Student: Which target is this, and where does the nanobody start?

Tutor: The target is a pentapeptide repeat family protein from Microcystis, possibly just one domain of it.
Target sequence: MLPADLKGANLEGANLEKVYLCGADLQGANLQGANLEGALIDGANLTGANLSHSILKNSRLIAANFQGANLKYANLENALVDHANLGYIN
Starting nanobody: EVQLVESGGGLVQPGGSLRLSCVGSGRTSNIIVTGWYRQAPGQEPEFLARIEWRGSTYYADSVKGRFTISRDLAKSTVYLQMDYLKPEDTAVYYCNALLSGFPGDAWGQGTQVTVSS
The structures and binding outcomes we discuss are all computed, not measured, so experiments might tell a different story.

Student: Start with R50I + Y58L. Is this variant worse at binding the target than the running best?

Tutor: Both positions are in the binder's CDR2 loop. R50's side chain hydrogen-bonds to the backbone of target residues D5 and K7 and lies against L6 and A9, while Y58 only grazes K7. Yes, it is predicted to be far worse, so the starting design remains the incumbent. The model gives no reliable placement for the new side chains. Isoleucine cannot make R50's hydrogen bonds, which probably matters, but this pair alone can't divide the blame.

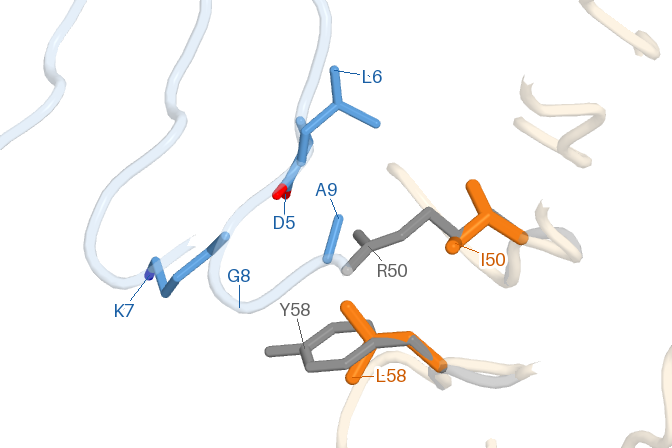
R50I + Y58L laid onto the earlier design's pose, with old side chains gray, new ones orange, and target residues D5, L6, K7, G8 and A9 blue. The close-ups each come from a single predicted structure, whose polar contacts are dashed; the text counts only contacts that most of the models share.

Student: True or false: V33A + R54K would cost the binder some of its binding to the target.

Tutor: V33, in CDR1, packs against the target's L6. R54, in CDR2, just brushes E12. True, some binding is predicted to be lost, and the incumbent stands. The new contacts can't be read with confidence. Alanine offers L6 less nonpolar surface, whereas lysine keeps arginine's positive charge, so V33A looks the likelier culprit; that is only an inference from a double variant.

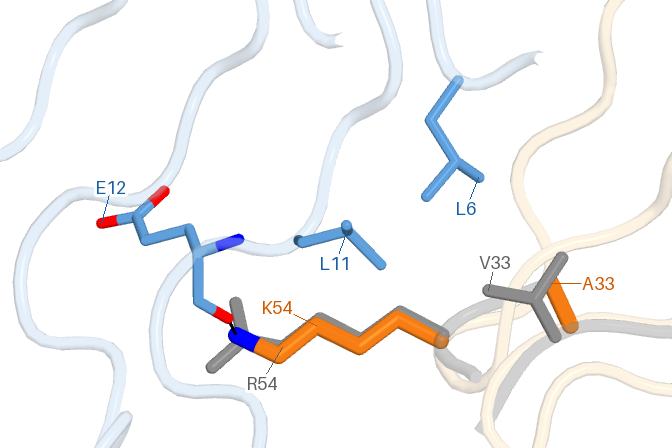
V33A + R54K, shown with target residues L6, L11 and E12.

Student: Tag the I32Q variant with one of: better, worse, tie.

Tutor: I32 is a CDR1 residue whose nonpolar side chain packs on the target's L16. Tie, by prediction, so the incumbent is unchanged. Q32 still touches L16, adds contact with N15 and hydrogen-bonds to N15's backbone. W53 also gains a hydrogen bond to the backbone of E12. The new polar contacts may roughly pay for the nonpolar surface given up.

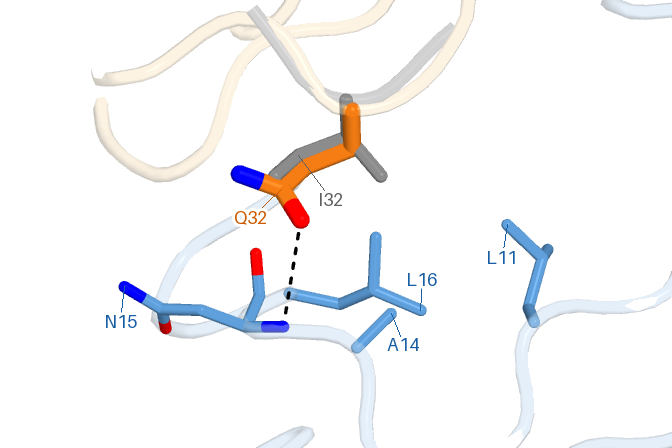
I32Q, shown with target residues L11, A14, N15 and L16.

Student: What happens to binding if we go with W53R + F102D?

Tutor: W53, in CDR2, lays its large aromatic side chain on the target's L11, G13 and A14. F102, in CDR3, comes near E17, K18 and V19 without really engaging them. Binding gets weaker, according to the model, and the incumbent keeps its place. No dependable new contacts emerge. Swapping an aromatic group for a charged one beside L11 and A14 is a plausible cause, but F102D changes too, and its share is unknown.

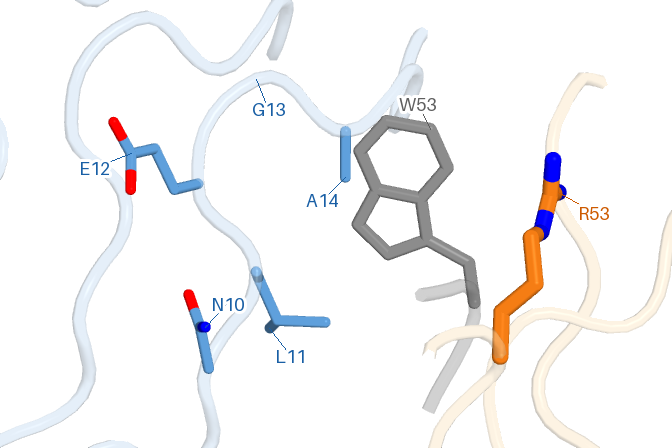
The W53R mutation, shown with target residues N10, L11, E12, G13 and A14.

Student: If R50I were made by itself, would binding to the target suffer?

Tutor: This isolates the CDR2 arginine that hydrogen-bonds to the backbone of D5 and K7 and packs on L6 and A9. Yes, binding is expected to suffer badly, and the incumbent stays. The variant's own contacts are too uncertain to describe. Isoleucine is nonpolar and uncharged, so it can replace neither the hydrogen bonds nor the positive charge near acidic D5. This mutation alone is enough to produce a large predicted loss, with no help from Y58L.

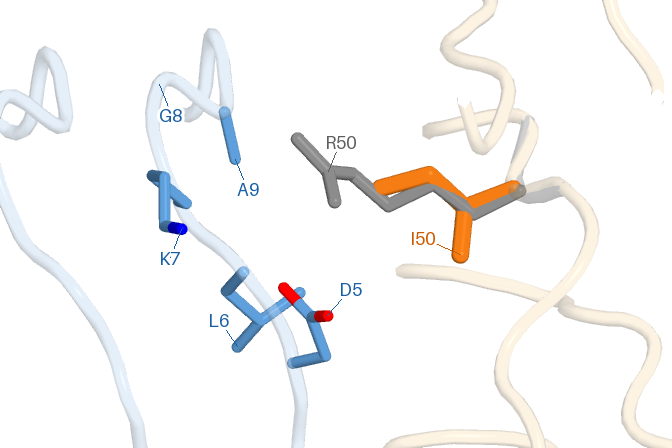
R50I laid onto the earlier design's pose, with target residues D5, L6, K7, G8 and A9.

Student: Is the L98F variant worse at binding the target than the running best?

Tutor: L98 is in CDR3, where it packs on the target's V19 and L21. Yes, much worse in the predictions, so the incumbent is kept. The model doesn't settle on a trustworthy position for F98. Both side chains are nonpolar, so greasiness alone isn't the issue; the bulkier aromatic ring may simply fit poorly here.

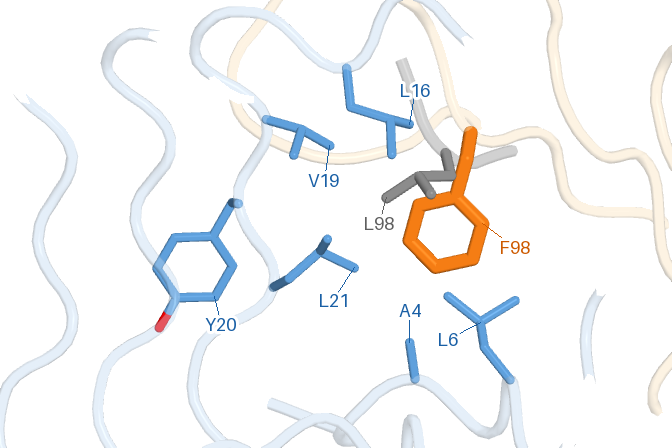
L98F, shown with target residues A4, L6, L16, V19, Y20 and L21.

Student: True or false: F102Y would cost the binder some of its binding to the target.

Tutor: F102 sits in CDR3 and makes only glancing contact with the target's E17, K18 and V19. False; binding is predicted to hold at about the same level, and the incumbent doesn't change. Y102 grazes the same three residues. The two side chains differ by one hydroxyl group, which appears to find no new partner.

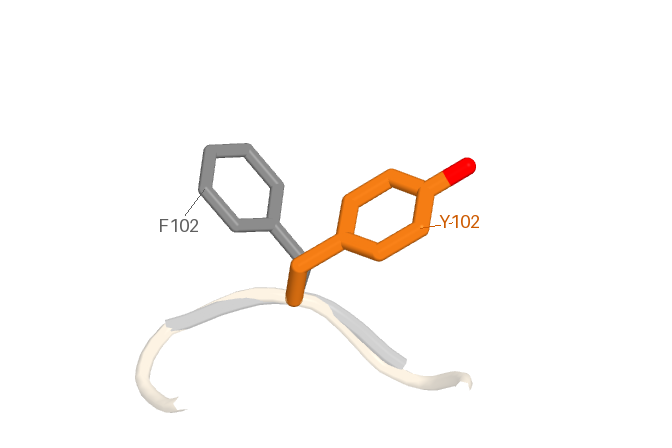
F102Y in close-up, with no target residue near enough to be drawn.

Student: Tag the V33I + F102W variant with one of: better, worse, tie.

Tutor: V33 packs on the target's L6 from CDR1, and F102 skims E17, K18 and V19 from CDR3. Worse, the model says, leaving the incumbent in place. Where the new side chains land is unclear. Both mutations add bulk, so crowding is possible, but nothing here shows which one does the harm.

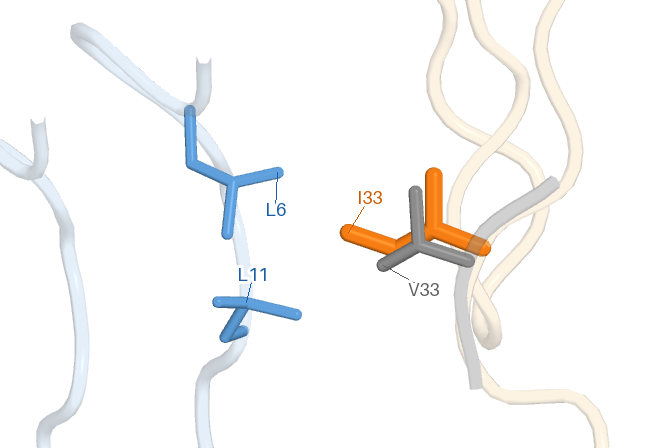
The V33I mutation, shown with target residues L6 and L11.

Student: What happens to binding if we go with R50N + W53G?

Tutor: That changes two CDR2 contact residues at once: R50, with its hydrogen bonds to the backbone of D5 and K7, and W53, packed on L11, G13 and A14. Binding is predicted to get far weaker, and the incumbent remains. The modelled contacts are not firm enough to report. Asparagine is shorter than arginine and uncharged, and glycine has no side chain to replace tryptophan's, so either change could contribute.

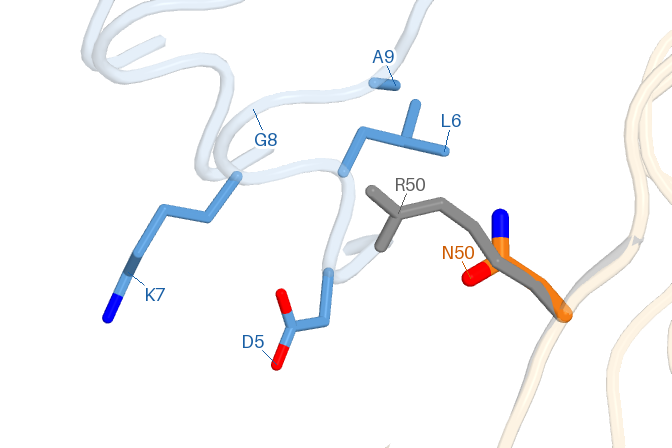
The R50N mutation laid onto the earlier design's pose, with target residues D5, L6, K7, G8 and A9.

Student: If P103Y were made, would binding to the target suffer?

Tutor: P103 is in CDR3 and has only slight contact with the target's K18 and Y20. No, binding would actually improve, by prediction, so the incumbent now carries P103Y. Y103 packs on K18 and L40, and its side chain hydrogen-bonds to the backbone of G38. Tyrosine probably helps because it brings both a large aromatic surface and a polar hydroxyl, where proline has neither.

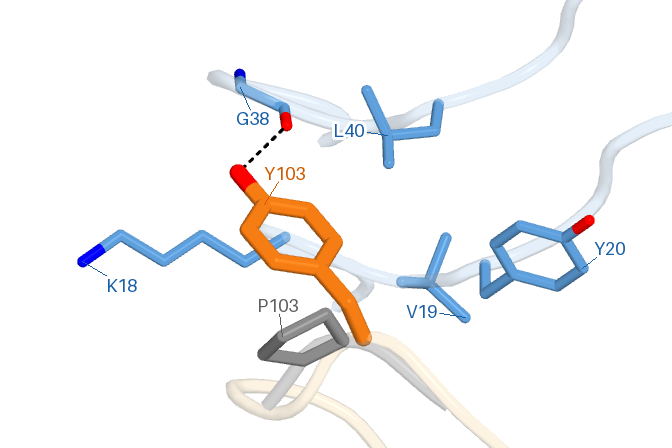
P103Y, shown with target residues K18, V19, Y20, G38 and L40.

Student: On that new incumbent, is the W53N variant worse at binding the target than the running best?

Tutor: W53 still packs on L11, G13 and A14. Yes, it is predicted to be worse, and the P103Y design stays. N53 makes no lasting contact with the target. Asparagine is small and polar, a likely poor stand-in for a broad aromatic surface. Here W53 changes alone, so this loss can be assigned to it.

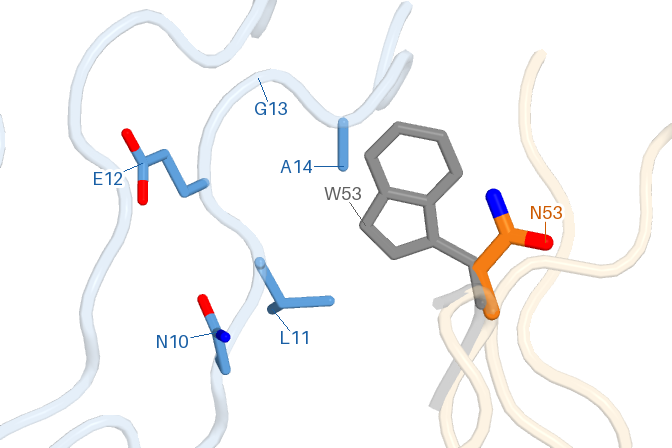
W53N, shown with target residues N10, L11, E12, G13 and A14.

Student: True or false: Y58R would cost the binder some of its binding to the target.

Tutor: Y58, at the far end of CDR2, does little more than graze K7. True, binding is expected to drop, so the incumbent holds. R58 does gain a side-chain hydrogen bond to the backbone of G8. Elsewhere, though, F47 loses its packing on D5, R50 on A9 and S100 on N15. Placing a positive charge near the target's positive K7 may be part of the problem. One new hydrogen bond doesn't guarantee a better interface.

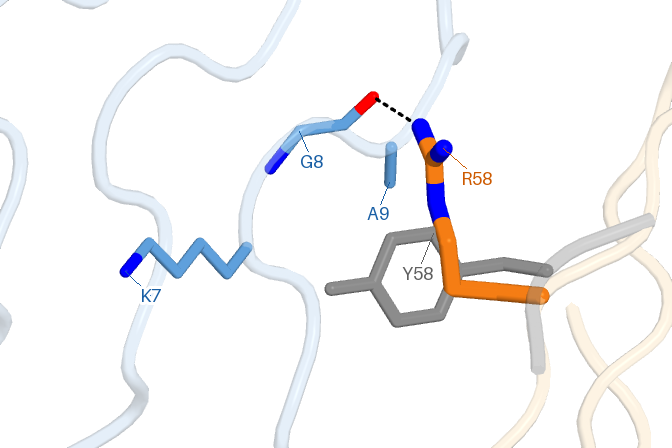
Y58R, shown with target residues K7, G8 and A9.

Student: Tag the Y103A variant with one of: better, worse, tie.

Tutor: Y103 is the tyrosine the incumbent gained, packed on K18 and L40 and hydrogen-bonded to the backbone of G38. Worse, in the model's estimate, and the incumbent keeps its tyrosine. A103 has no stable contact with the target. Alanine lacks both the aromatic ring and the hydroxyl, which supports the idea that this side chain earns its place.

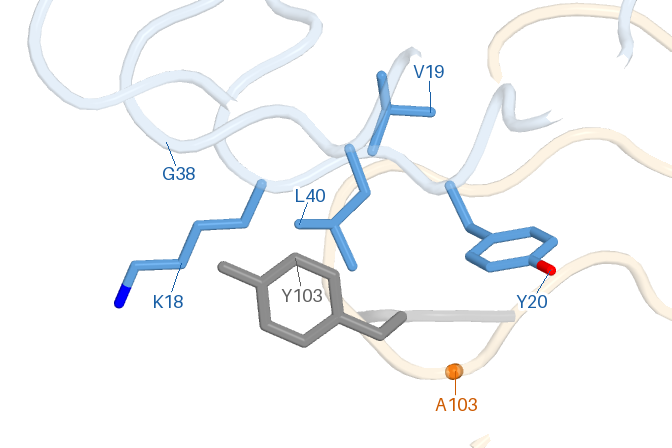
Y103A, shown with target residues K18, V19, Y20, G38 and L40.

Student: What happens to binding if we go with G101Y?

Tutor: G101, in CDR3, has no side chain, but its backbone hydrogen-bonds with the backbone of the target's E17. It improves, the predictions say, and the incumbent now has both P103Y and G101Y. Y101 keeps that backbone bond and adds one with K18. Its side chain also packs on E17 and hydrogen-bonds to it. Around it, W53 reaches E12 and Y103 gains a backbone bond with K18, while S100 loses its packing on N15. The likely gain is a side chain with both aromatic and polar character where there was none.

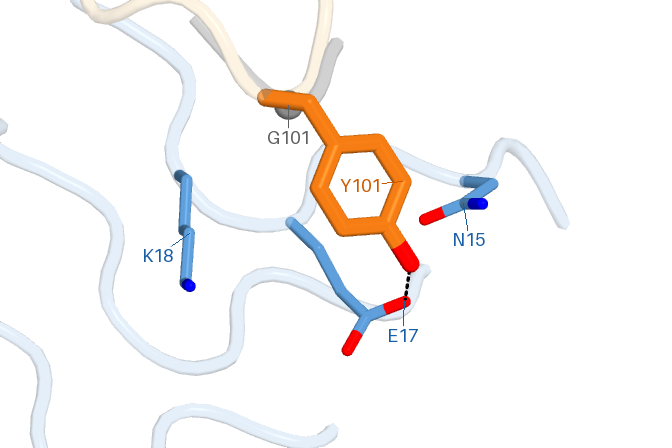
G101Y, shown with target residues N15, E17 and K18.

Student: If L99S + Y103A were made, would binding to the target suffer?

Tutor: Both are CDR3 positions. L99 merely skims V19, while Y103 packs on K18 and L40, hydrogen-bonds to the backbone of G38 and shares a backbone bond with K18. Yes, binding is predicted to suffer heavily, so the incumbent stays. S99 still skims V19, but A103 holds no steady contact, and W53 loses E12. Losing the tyrosine probably matters, as Y103A alone was unfavorable on the previous incumbent. What L99S adds can't be separated.

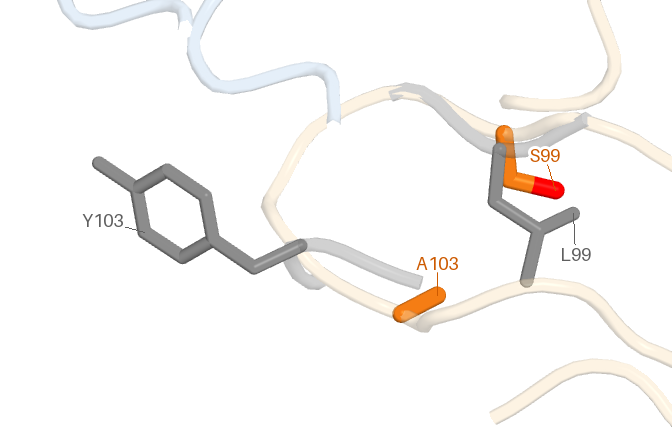
L99S + Y103A with the old binder laid onto the new pose, and no target residue near enough to be drawn.

Student: Is the S100A variant worse at binding the target than the running best?

Tutor: S100, in CDR3, now packs on the target's L16. Yes, it is predicted to be worse, and the incumbent is retained. A100 only brushes N15 and E17, and W53 lets go of E12. Alanine lacks serine's hydroxyl, but no hydrogen bond from that group is seen in the incumbent, so the contacts explain the drop only partly.

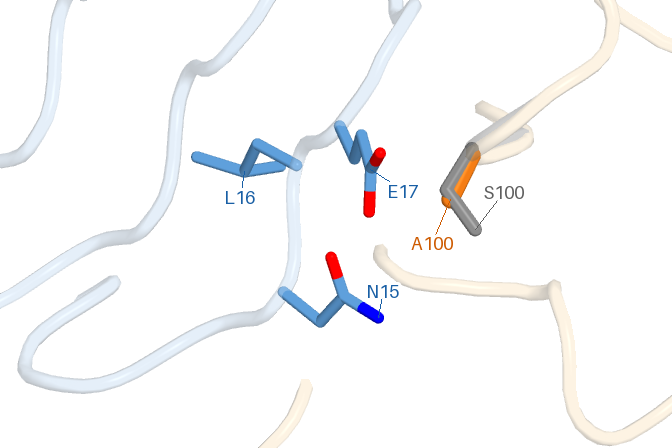
S100A, shown with target residues N15, L16 and E17.

Student: True or false: S56T would cost the binder some of its binding to the target.

Tutor: S56 is a CDR2 residue that lightly touches N10. True, some binding is predicted to be lost, and the incumbent remains. Yet T56 packs more fully on N10, so the visible contacts don't account for the result. More contact at one residue need not mean stronger predicted binding overall.

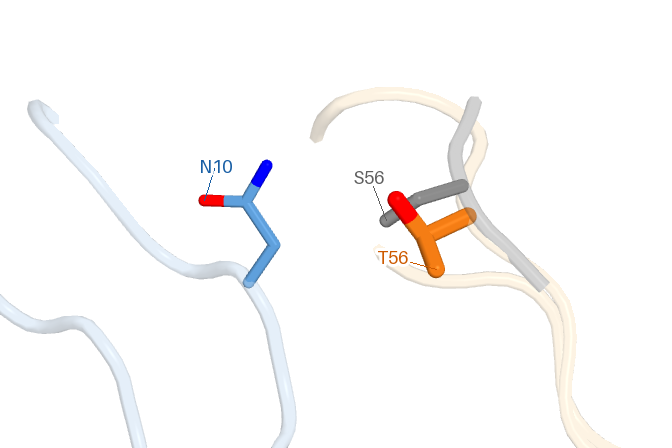
S56T, shown with target residue N10.

Student: Tag the R54K variant with one of: better, worse, tie.

Tutor: In this incumbent, the side chain of R54 in CDR2 hydrogen-bonds to the backbone of E12. Tie, as far as the model can tell, so the incumbent isn't replaced. K54 makes the same hydrogen bond and is also positively charged, which likely explains the tolerance. W53 loses E12 and S100 loses L16, with no clear predicted cost. The result also fits V33A being the harmful half of the earlier V33A + R54K pair, though that was tested on a different incumbent.

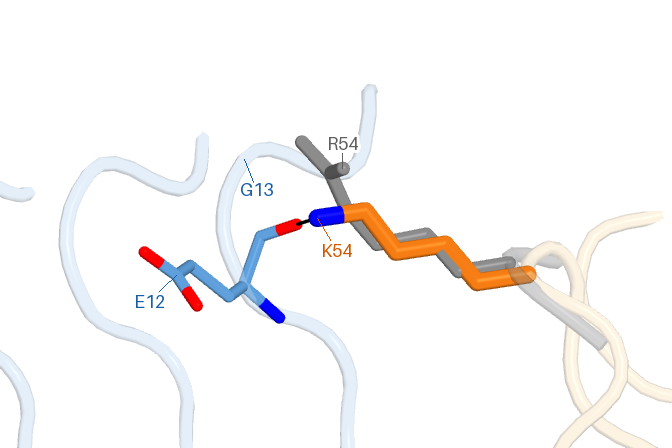
R54K, shown with target residues E12 and G13.

Student: What happens to binding if we go with L99I + D105I?

Tutor: L99 grazes V19, and D105, near the end of CDR3, packs on the target's M1. Binding improves in the predictions, and the incumbent takes on both mutations. I99 still grazes V19, and I105 lightly touches Y20 instead of M1. F102 gains a backbone bond with K18 and Y103 packs on V19, but Y103 loses its own backbone bond with K18, W53 loses E12 and S100 loses L16. Removing a negative charge beside nonpolar M1 may help, but the mixed contacts don't settle it, and the pair can't be split.

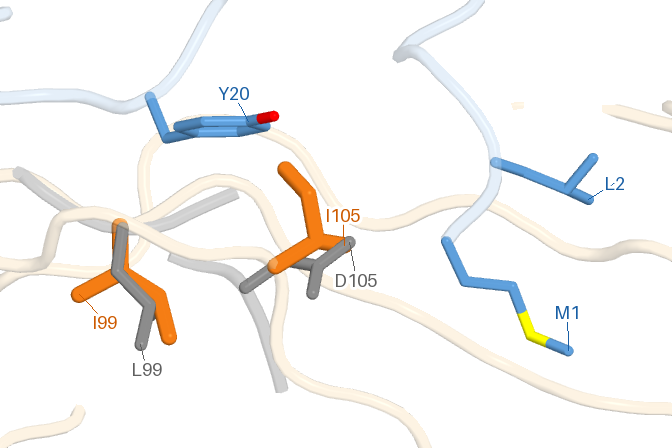
L99I + D105I, shown with target residues M1, L2 and Y20.

Student: So which design is the overall best, and how does it compare with the start?

Tutor: It is this last incumbent, carrying L99I, G101Y, P103Y and D105I, and it is predicted to bind far better than the starting design.
Final design: EVQLVESGGGLVQPGGSLRLSCVGSGRTSNIIVTGWYRQAPGQEPEFLARIEWRGSTYYADSVKGRFTISRDLAKSTVYLQMDYLKPEDTAVYYCNALISYFYGIAWGQGTQVTVSS

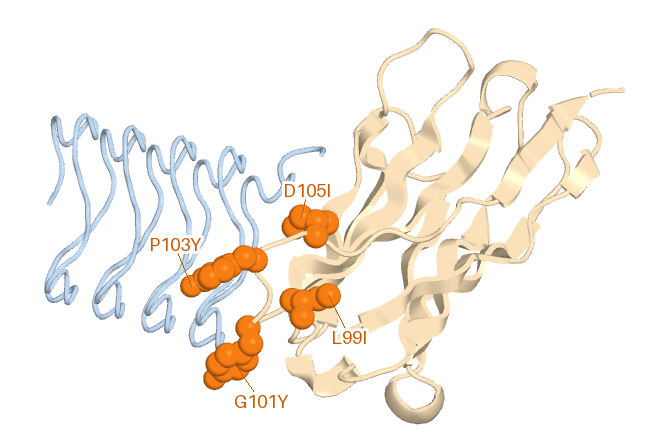
The whole final complex, with the target pale blue, the binder pale orange, and the side chains that differ from the start as orange spheres.

Student: What does this target want from a binder?

Tutor: The predictions favor a long, positively charged side chain at 50. In the final model, R50 hydrogen-bonds to the backbone of D5 and K7 and forms a salt bridge with D5. Isoleucine there is costly by itself; asparagine was tried only alongside W53G.

At 53, they favor tryptophan's broad surface over L11, G13 and A14. Asparagine alone weakens predicted binding, and arginine and glycine appear only in unfavorable pairs. Leucine suits 98, and the larger phenylalanine does not. Valine at 33 looks worth keeping against L6, though alanine and isoleucine were each tested only with a second mutation.

The clearest gains come from tyrosines in CDR3. Y101 works on E17 and its neighbors, while Y103 covers K18, V19 and L40 and bonds to the backbone of G38. Both spots seem to reward a side chain that is aromatic and polar at once; trimming 103 to alanine is unfavorable. Isoleucines at 99 and 105 help as a pair, with the credit unassigned.

Some positions are forgiving: glutamine at 32, tyrosine at 102 and lysine at 54 all roughly hold level. Others are touchier than their contacts suggest, so the serines at 56 and 100 are best left alone, and so is Y58, where arginine is unfavorable.

What to avoid, then, is stripping away R50's charge or W53's aromatic surface, adding bulk at 98, or judging a mutation by a single new contact.